Shaping a nanobody against bacterial valyl-tRNA synthetase

The target was bacterial valyl-tRNA synthetase, or possibly a single domain of it. Its site combined a helical face, strand residues and loops near the amino terminus.

Target sequence: MDVTPLVPSGAQIIQAYADGTFRISGTVHDGAVIVFPDQTVNWTVSTDMGVDDFAPLLARASELDVVLLGLGAGVANPPFELRRALKDRGLAVDFMDTGAACRTYNVLMAEGRRVAAALLPV

Starting nanobody: EVQLVESGGGLVQAGGSLRLSCAASGRIVSIDVMGWFRQAPGKERTFVARIYWDSGSTYYADSVKGRFTISRDNAKNTVYLQMNSLKPEDTAIYYCAALVQYSPSEFKWYWGQGTQVTVSS

In silico complex, binder last:
Amino acid sequence: MDVTPLVPSGAQIIQAYADGTFRISGTVHDGAVIVFPDQTVNWTVSTDMGVDDFAPLLARASELDVVLLGLGAGVANPPFELRRALKDRGLAVDFMDTGAACRTYNVLMAEGRRVAAALLPV
Amino acid sequence: EVQLVESGGGLVQAGGSLRLSCAASGRIVSIDVMGWFRQAPGKERTFVARIYWDSGSTYYADSVKGRFTISRDNAKNTVYLQMNSLKPEDTAIYYCAALVQYSPSEFKWYWGQGTQVTVSS
């Protein structure tokens, strides 16, 4: 039985964030991203963030227990109305700064939880 | 480079206790969280417990709540798992893991080699 590596093959693990980019499982992504357990996609997100921006996550909502929303360098005005609207559509979202979201995503992934992260760059 | 070294595994009778230790060393800017996972023969690795380094907040798998206690010694970069009331189903290889910031913008999970815990009936 192979005991190393202990993380499943193909799992998306966030390795770094800096200068408007993310390094995720060896691949560098420019700009905002959505990180699913099995793939990372570019995130086209409007400046006036709304429910429609979460369409890729909503399409997979039944596969996810929680979505971490990384709001950049800090969380000055948490979008509580957006959280309620997404919850009504089956998507549980926690707000935090992008760094915290990256680290929390990695923790929950290591535990085998069904998590995704929607990340604004810093 | 970060290394995790586990110790404290062994053979114990059901109802007994063991204390596992795991020391982190190498190039470490900060530790975010350390924890324990286990893998029984022929099974997938499962979460046991984690402790957040700064806050000391702890989280446990339901199967070990009330029997296992995770703790840390920040000065030694060491995490402990006190395992009480051990049962045969606790038999597994126990792995230490740490989410470590090893440079200002970079972080990674590091894993130990594992230590065998065998609980005889």
């Amino acid at each position: 039985m192979d005991v190393t590596p202990l993380v499943p093959s193909g799992a998306q693990i966030i390795q770094a964030y800096a200068d408007g980019t993310f390094r995720i499982s060896g691949t560098v992504h420019d700009g905002a991203v959505i990180v699913f357990p099995d793939q990372t996609v570019n995130w086209t997100v409007s400046t006036d963030m709304g429910v429609d921006d979460f369409a890729p996550l909503l399409a997979r909502a039944s596969e996810l227990d929680v979505v971490l929303l990384g709001l950049g360098a800090g969380v000055a005005n948490p979008p509580f109305e957006l959280r309620r609207a997404l919850k009504d559509r089956g998507l549980a979202v926690d707000f935090m700064d992008t760094g915290a979201a990256c680290r929390t995503y990695n923790v929950l992934m290591a535990e085998g939880r069904r998590v995704a992260a929607a990340l604004l760059p810093v | 480079e970060v290394q995790l070294v586990e110790s404290g595994g062994g053979l114990v009778q059901a109802g007994g206790s063991l204390r596992l230790s795991c020391a982190a060393s190498g190039r470490i800017v900060s530790i975010d969280v350390m924890g324990w996972f286990r893998q029984a023969p022929g099974k997938e690795r499962t979460f046991v417990a984690r402790i957040y380094w700064d806050s000391g907040s702890t989280y446990y798998a339901d199967s070990v709540k009330g029997r296992f206690t995770i703790s840390r010694d920040n000065a030694k970069n060491t995490v402990y798992l006190q395992m009480n009331s051990l049962k045969p189903e606790d038999t597994a290889i126990y792995y230490c893991a740490a989410l470590v910031q090893y440079s200002p913008s970079e972080f990674k999970w590091y894993w130990g080699q594992g230590t065998q815990v065998t609980v005889s009936s």

All structures and outcomes here were computed rather than measured, so every statement about binding is a prediction. Numbering runs sequentially along each chain, not by an antibody scheme.

Initially, the binder's CDR3 loop lay along target Gln15 to Tyr17 and reached the helix spanning Cys102 to Glu111. CDR1 and CDR2 also met that helix, while framework residues covered target Leu6, Ala110 and Glu111. Each candidate was made from, and compared with, the incumbent, meaning the best design so far.

1. Grafting aspartate in place of Lys108 onto the incumbent left its predicted grip about the same. This CDR3 lysine had no steady target contact, and aspartate only grazed target Ile13 and Gln15, suggesting that charge mattered little here. The mutation was not kept.

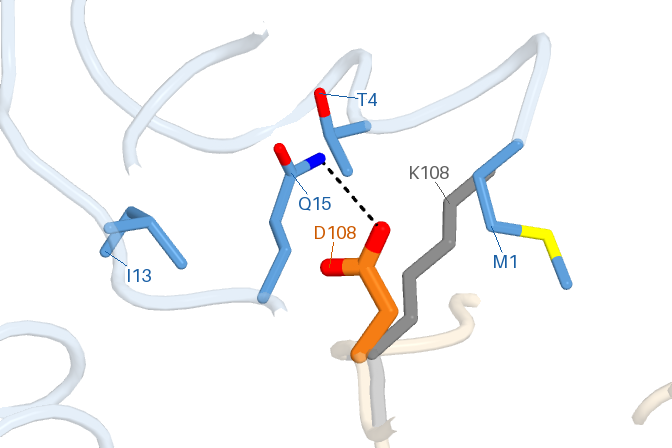
Aspartate (orange) in place of binder Lys108 (gray), with target residues including Ile13 and Gln15 in blue. Each close-up shows one of several predicted models, with close polar atoms joined by dashes; some don't hold up in repeat predictions, and the text doesn't count them.

2. Consider tyrosine in place of Phe107. It badly hurt predicted binding and was dropped. The CDR3 phenylalanine had nestled against target Ile14, Gln15, Tyr17 and Cys102, its backbone hydrogen-bonded to that of Gln15. The variant could not be placed reliably; perhaps the added hydroxyl was too bulky or polar for this largely hydrophobic spot.

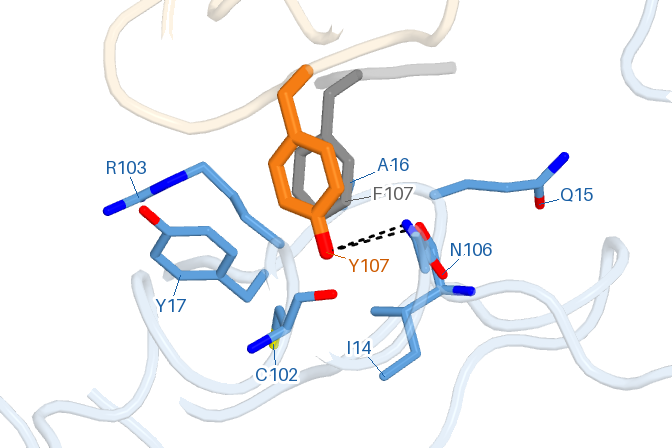
Tyrosine in place of binder Phe107, with target Ile14, Gln15, Tyr17 and Cys102.

3. Leucine in place of Tyr52, with lysine in place of Ser105, seemed to diminish predicted affinity sharply. In CDR2, Tyr52 had only brushed target Val107, while CDR3's Ser105 shared a backbone hydrogen bond with target Tyr17. With no dependable model of the complex, neither mutation could be singled out, and both were dropped.

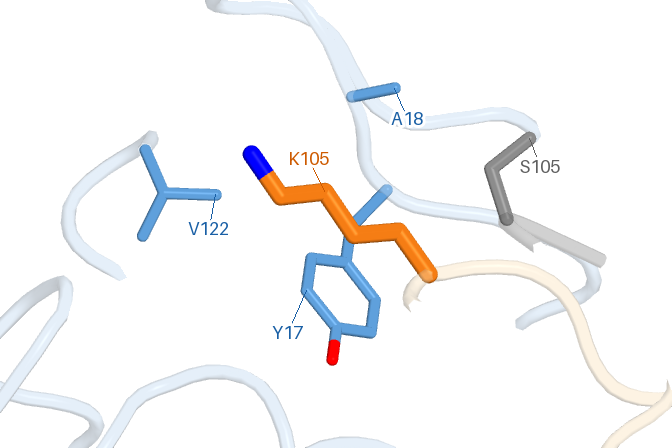
Lysine in place of binder Ser105, with target Tyr17, Ala18 and Val122.

4. Putting serine in place of Leu99 loosened the modelled grip, so leucine stayed. This CDR3 residue had rested against target Arg103, whose long hydrocarbon stem suits a nonpolar neighbour. Small, polar serine probably could not supply that packing, although its own contacts remained uncertain.

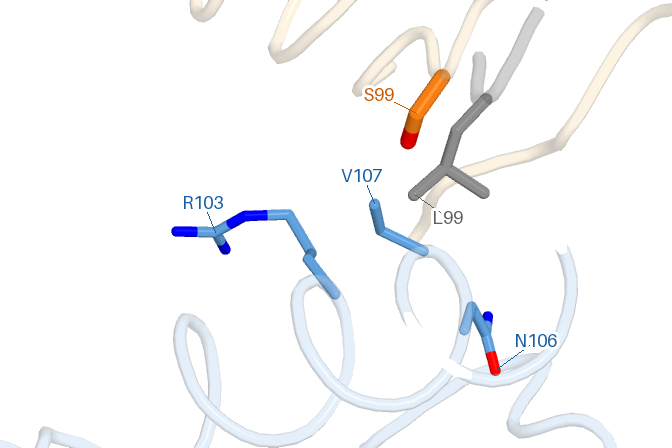
Serine in place of binder Leu99, with target Arg103, Asn106 and Val107.

5. Take leucine in place of Tyr102, with aspartate in place of Ser105. The pair hurt predicted binding and was discarded. Binder Tyr102 had only skimmed target Arg23, and Ser105 bonded to target Tyr17 through backbone atoms that aspartate also has. Those contacts did not explain the loss, and no trustworthy pose emerged.

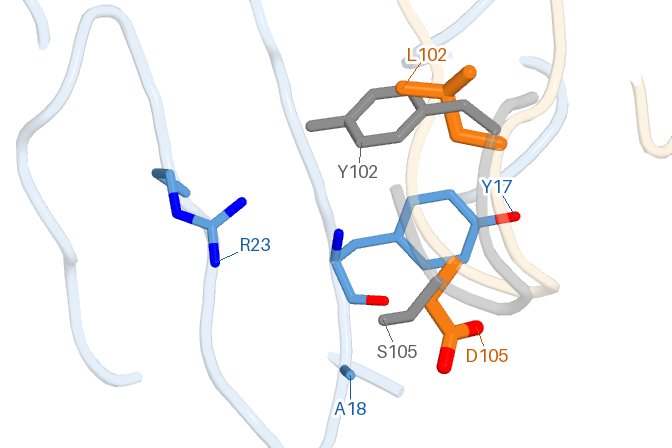
Leucine and aspartate in place of binder Tyr102 and Ser105, with target Tyr17, Ala18 and Arg23.

6. Tyrosine in place of Arg50, with leucine in place of Trp109, appeared to lower computed affinity. CDR2's Arg50 had formed a salt bridge with target Glu111. CDR3's Trp109 had covered target Asn106, Val107 and Ala110 and hydrogen-bonded to the Asn106 backbone. Either mutation might have disturbed the hold on the helix, but the new arrangement was uncertain. The incumbent stood.

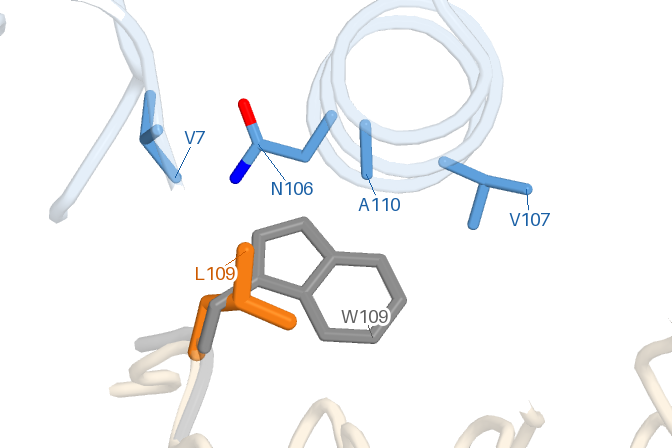
Leucine in place of binder Trp109, overlaid on the earlier pose, with target Asn106, Val107 and Ala110.

7. Introducing glycine in place of Asp32 and aspartate in place of Ser105 greatly loosened the predicted grip. CDR1's Asp32 had made a salt bridge with target Arg103, which glycine cannot do. The new charge near target Tyr17 could also have been responsible. The candidate lacked a reliable pose and was dropped.

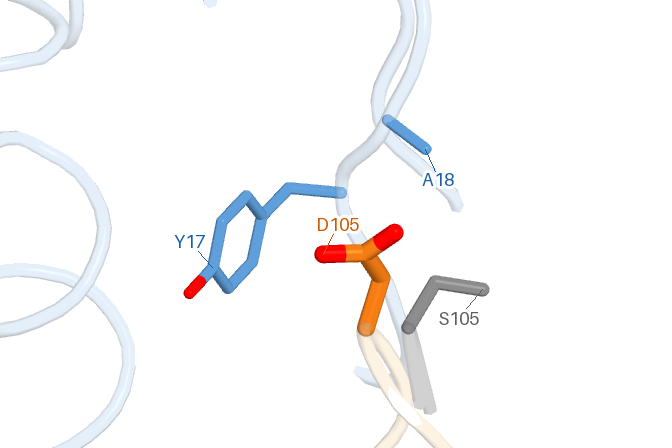
Aspartate in place of binder Ser105, with target Tyr17 and Ala18.

8. Consider arginine in place of Ser105, with tryptophan in place of Phe107. Together they severely hurt predicted binding and were discarded. Both positions had paired with the target strand's backbone, and both received larger side chains. Crowding was plausible, though no convincing complex emerged to show it.

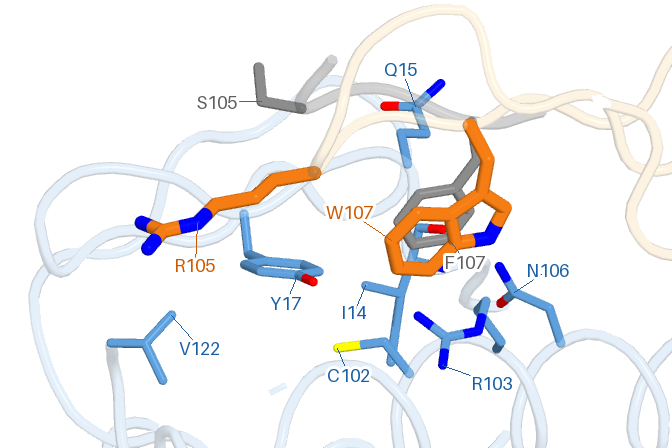
Arginine and tryptophan in place of binder Ser105 and Phe107, with target Gln15, Tyr17 and Cys102.

9. Glutamine in place of Phe107 seemed to diminish predicted affinity and was not kept. Its placement was unclear, but a polar amide was probably a poor substitute for a nonpolar ring among target Ile14, Tyr17 and Cys102.

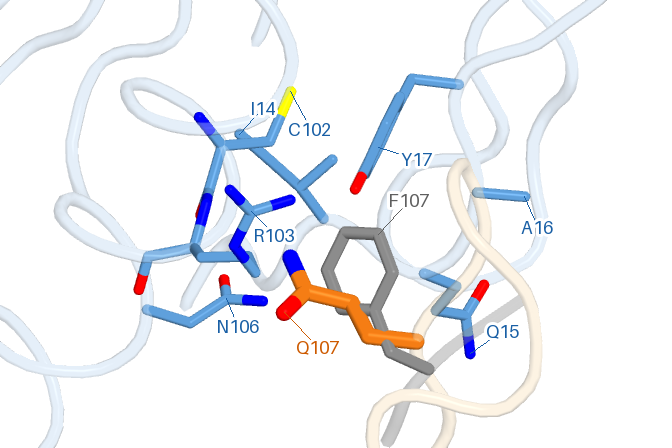
Glutamine in place of binder Phe107, with target Ile14, Tyr17 and Cys102.

10. Grafting tyrosine in place of both Glu106 and Phe107 greatly weakened the modelled grip, and the incumbent stood. Binder Glu106 had lain against target Ala16 and formed a salt bridge with Arg23. The variant had no credible pose. Since tyrosine at 107 was very costly alone, this revealed little about the glutamate.

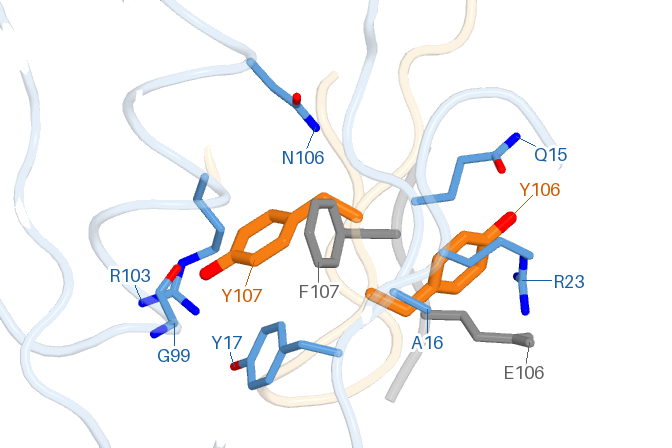
Tyrosines in place of binder Glu106 and Phe107, overlaid on the earlier pose, with target Ala16, Tyr17 and Arg23.

11. Take serine in place of Asp32, with tyrosine in place of Phe107. The pair badly hurt predicted binding and was dropped. Serine removed the charge that had paired with target Arg103, and the new contacts were unresolved. Again, the tyrosine alone could have accounted for the result.

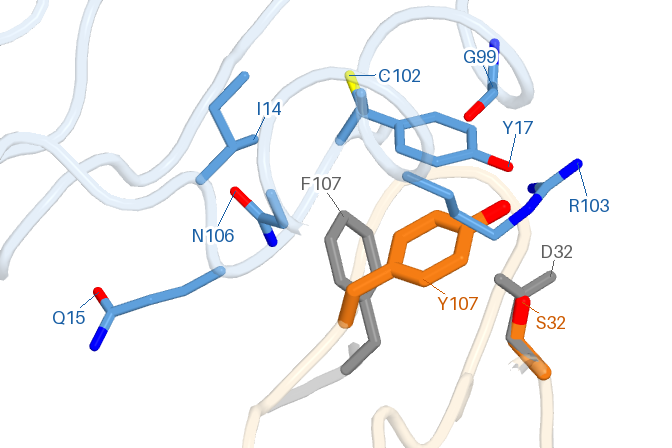
Serine and tyrosine in place of binder Asp32 and Phe107, overlaid on the earlier pose, with target Tyr17 and Arg103.

12. Threonine in place of Ser105, with leucine in place of Trp109, seemed to enhance predicted affinity, and this candidate became the incumbent. Threonine, larger by a methyl group, kept the backbone bond to target Tyr17 and added packing against Tyr17 and Ala18. Leucine gave up tryptophan's helix contacts, merely grazing target Ala110, while binder Phe37 gained contact with target Glu111. The tryptophan was evidently dispensable here, but neither mutation could be credited alone.

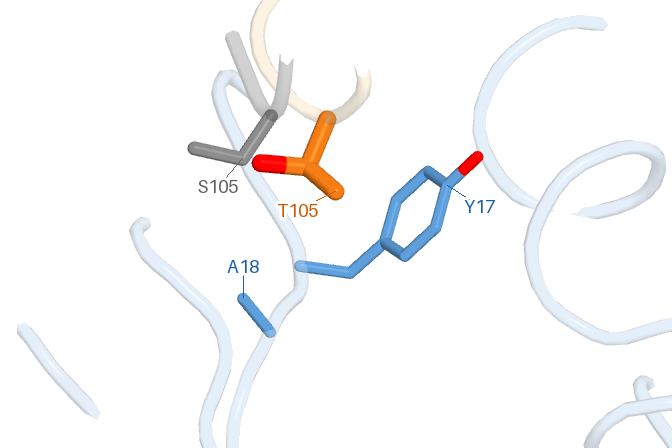
Threonine in place of binder Ser105, with target Tyr17 and Ala18.

13. Putting methionine in place of Phe107 left the predicted grip essentially unchanged, and phenylalanine stayed. Methionine preserved the backbone bond to target Gln15 and the incumbent's packing against Tyr17, Cys102 and Arg103, though not against Ile14 and Gln15. A suitably sized hydrophobic side chain apparently mattered more than an aromatic ring.

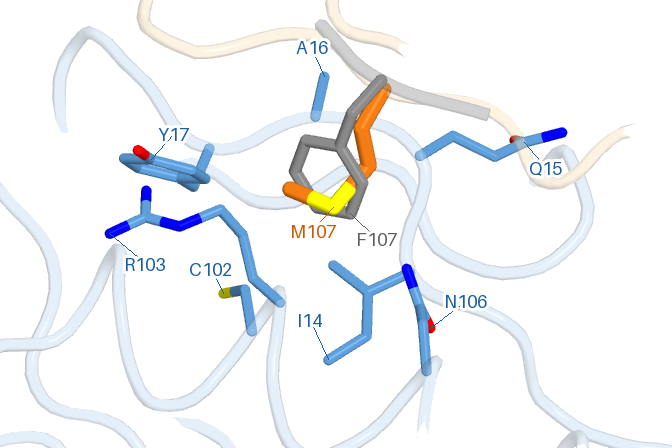
Methionine in place of binder Phe107, with target Gln15, Tyr17, Cys102 and Arg103.

14. Consider glycine in place of Ser55, with leucine in place of Tyr102. The pair helped predicted binding, and both were carried forward. Position 55, in CDR2, had no steady target contact before or after, and leucine lost the hydrogen bond that Tyr102 by then made to target Arg23. The contacts did not explain the gain.

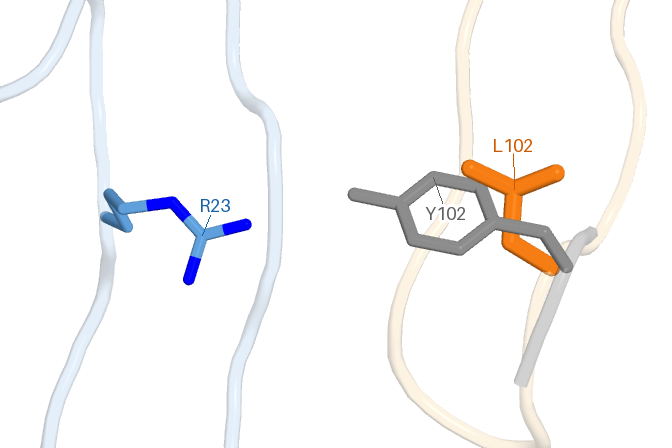
Leucine in place of binder Tyr102, with target Arg23.

15. Valine in place of Arg50 appeared to cut computed affinity sharply and was discarded. Arginine had leaned on target Val107 while forming its salt bridge with Glu111. No reliable pose emerged, but valine probably lacked both the reach and the charge for that role.

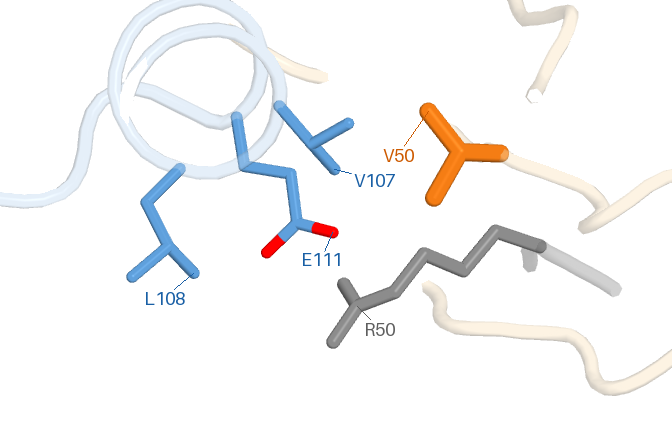
Valine in place of binder Arg50, with target Val107, Leu108 and Glu111.

16. Introducing tyrosine in place of Leu99 greatly loosened the predicted grip, so leucine stayed. The variant's contacts were uncertain. Since serine had also fared worse, the space beside target Arg103 seemed to suit a medium-sized, nonpolar side chain.

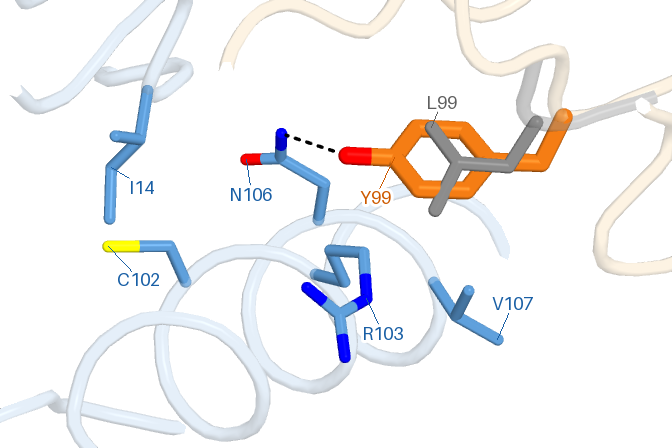
Tyrosine in place of binder Leu99, with target Arg103, Asn106 and Val107.

17. Take leucine in place of Gln101. It helped predicted binding greatly and was kept. Both side chains at this CDR3 position only brushed target Arg103, and binder Thr105 lost its packing against target Ala18. The contacts therefore offered no explanation; an effect on the loop's shape was only a possibility.

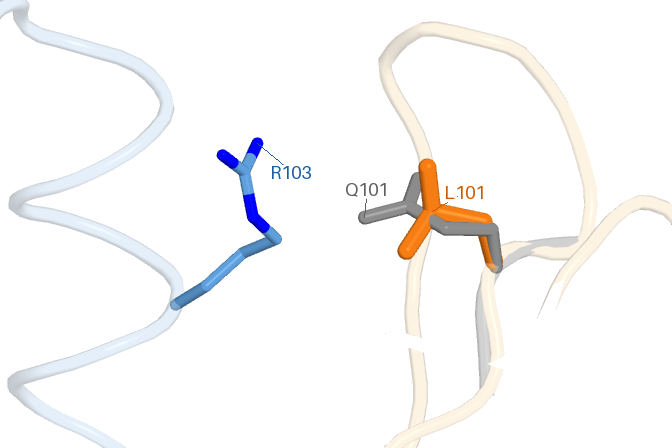
Leucine in place of binder Gln101, with target Arg103.

Candidate 17 was the best overall, with predicted binding far better than the starting nanobody's. It carried the new residues Gly55, Leu101, Leu102, Thr105 and Leu109.

Final nanobody: EVQLVESGGGLVQAGGSLRLSCAASGRIVSIDVMGWFRQAPGKERTFVARIYWDGGSTYYADSVKGRFTISRDNAKNTVYLQMNSLKPEDTAIYYCAALVLLSPTEFKLYWGQGTQVTVSS

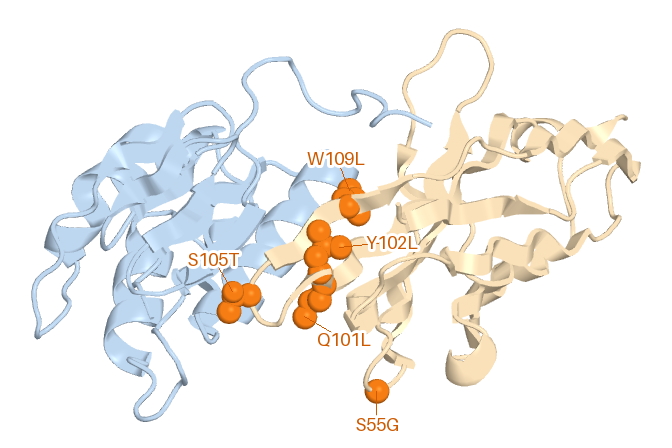
The final complex, with the target pale blue, the binder pale orange and the mutated side chains as orange spheres.

The predictions favoured a binder that paired its CDR3 backbone with target Gln15 and Tyr17 while holding the helix. That meant phenylalanine or methionine at binder position 107, leucine at 99 against target Arg103, and a long, positive arginine at 50 facing target Glu111. The acidic binder residues Asp32 and Glu106 retained salt bridges to target Arg103 and Arg23, though neither was tested alone. Framework Phe37, Arg45, Phe47, Trp111 and Gln113 supplied further packing but were never varied.

Around that core, the predictions favoured leucine at 101 and, as pairs, Thr105 with Leu109 and Gly55 with Leu102. They argued against polar or larger side chains at 107, serine or tyrosine at 99, and giving up Arg50. Charged residues at 105 also warranted caution, although they always arrived with another mutation.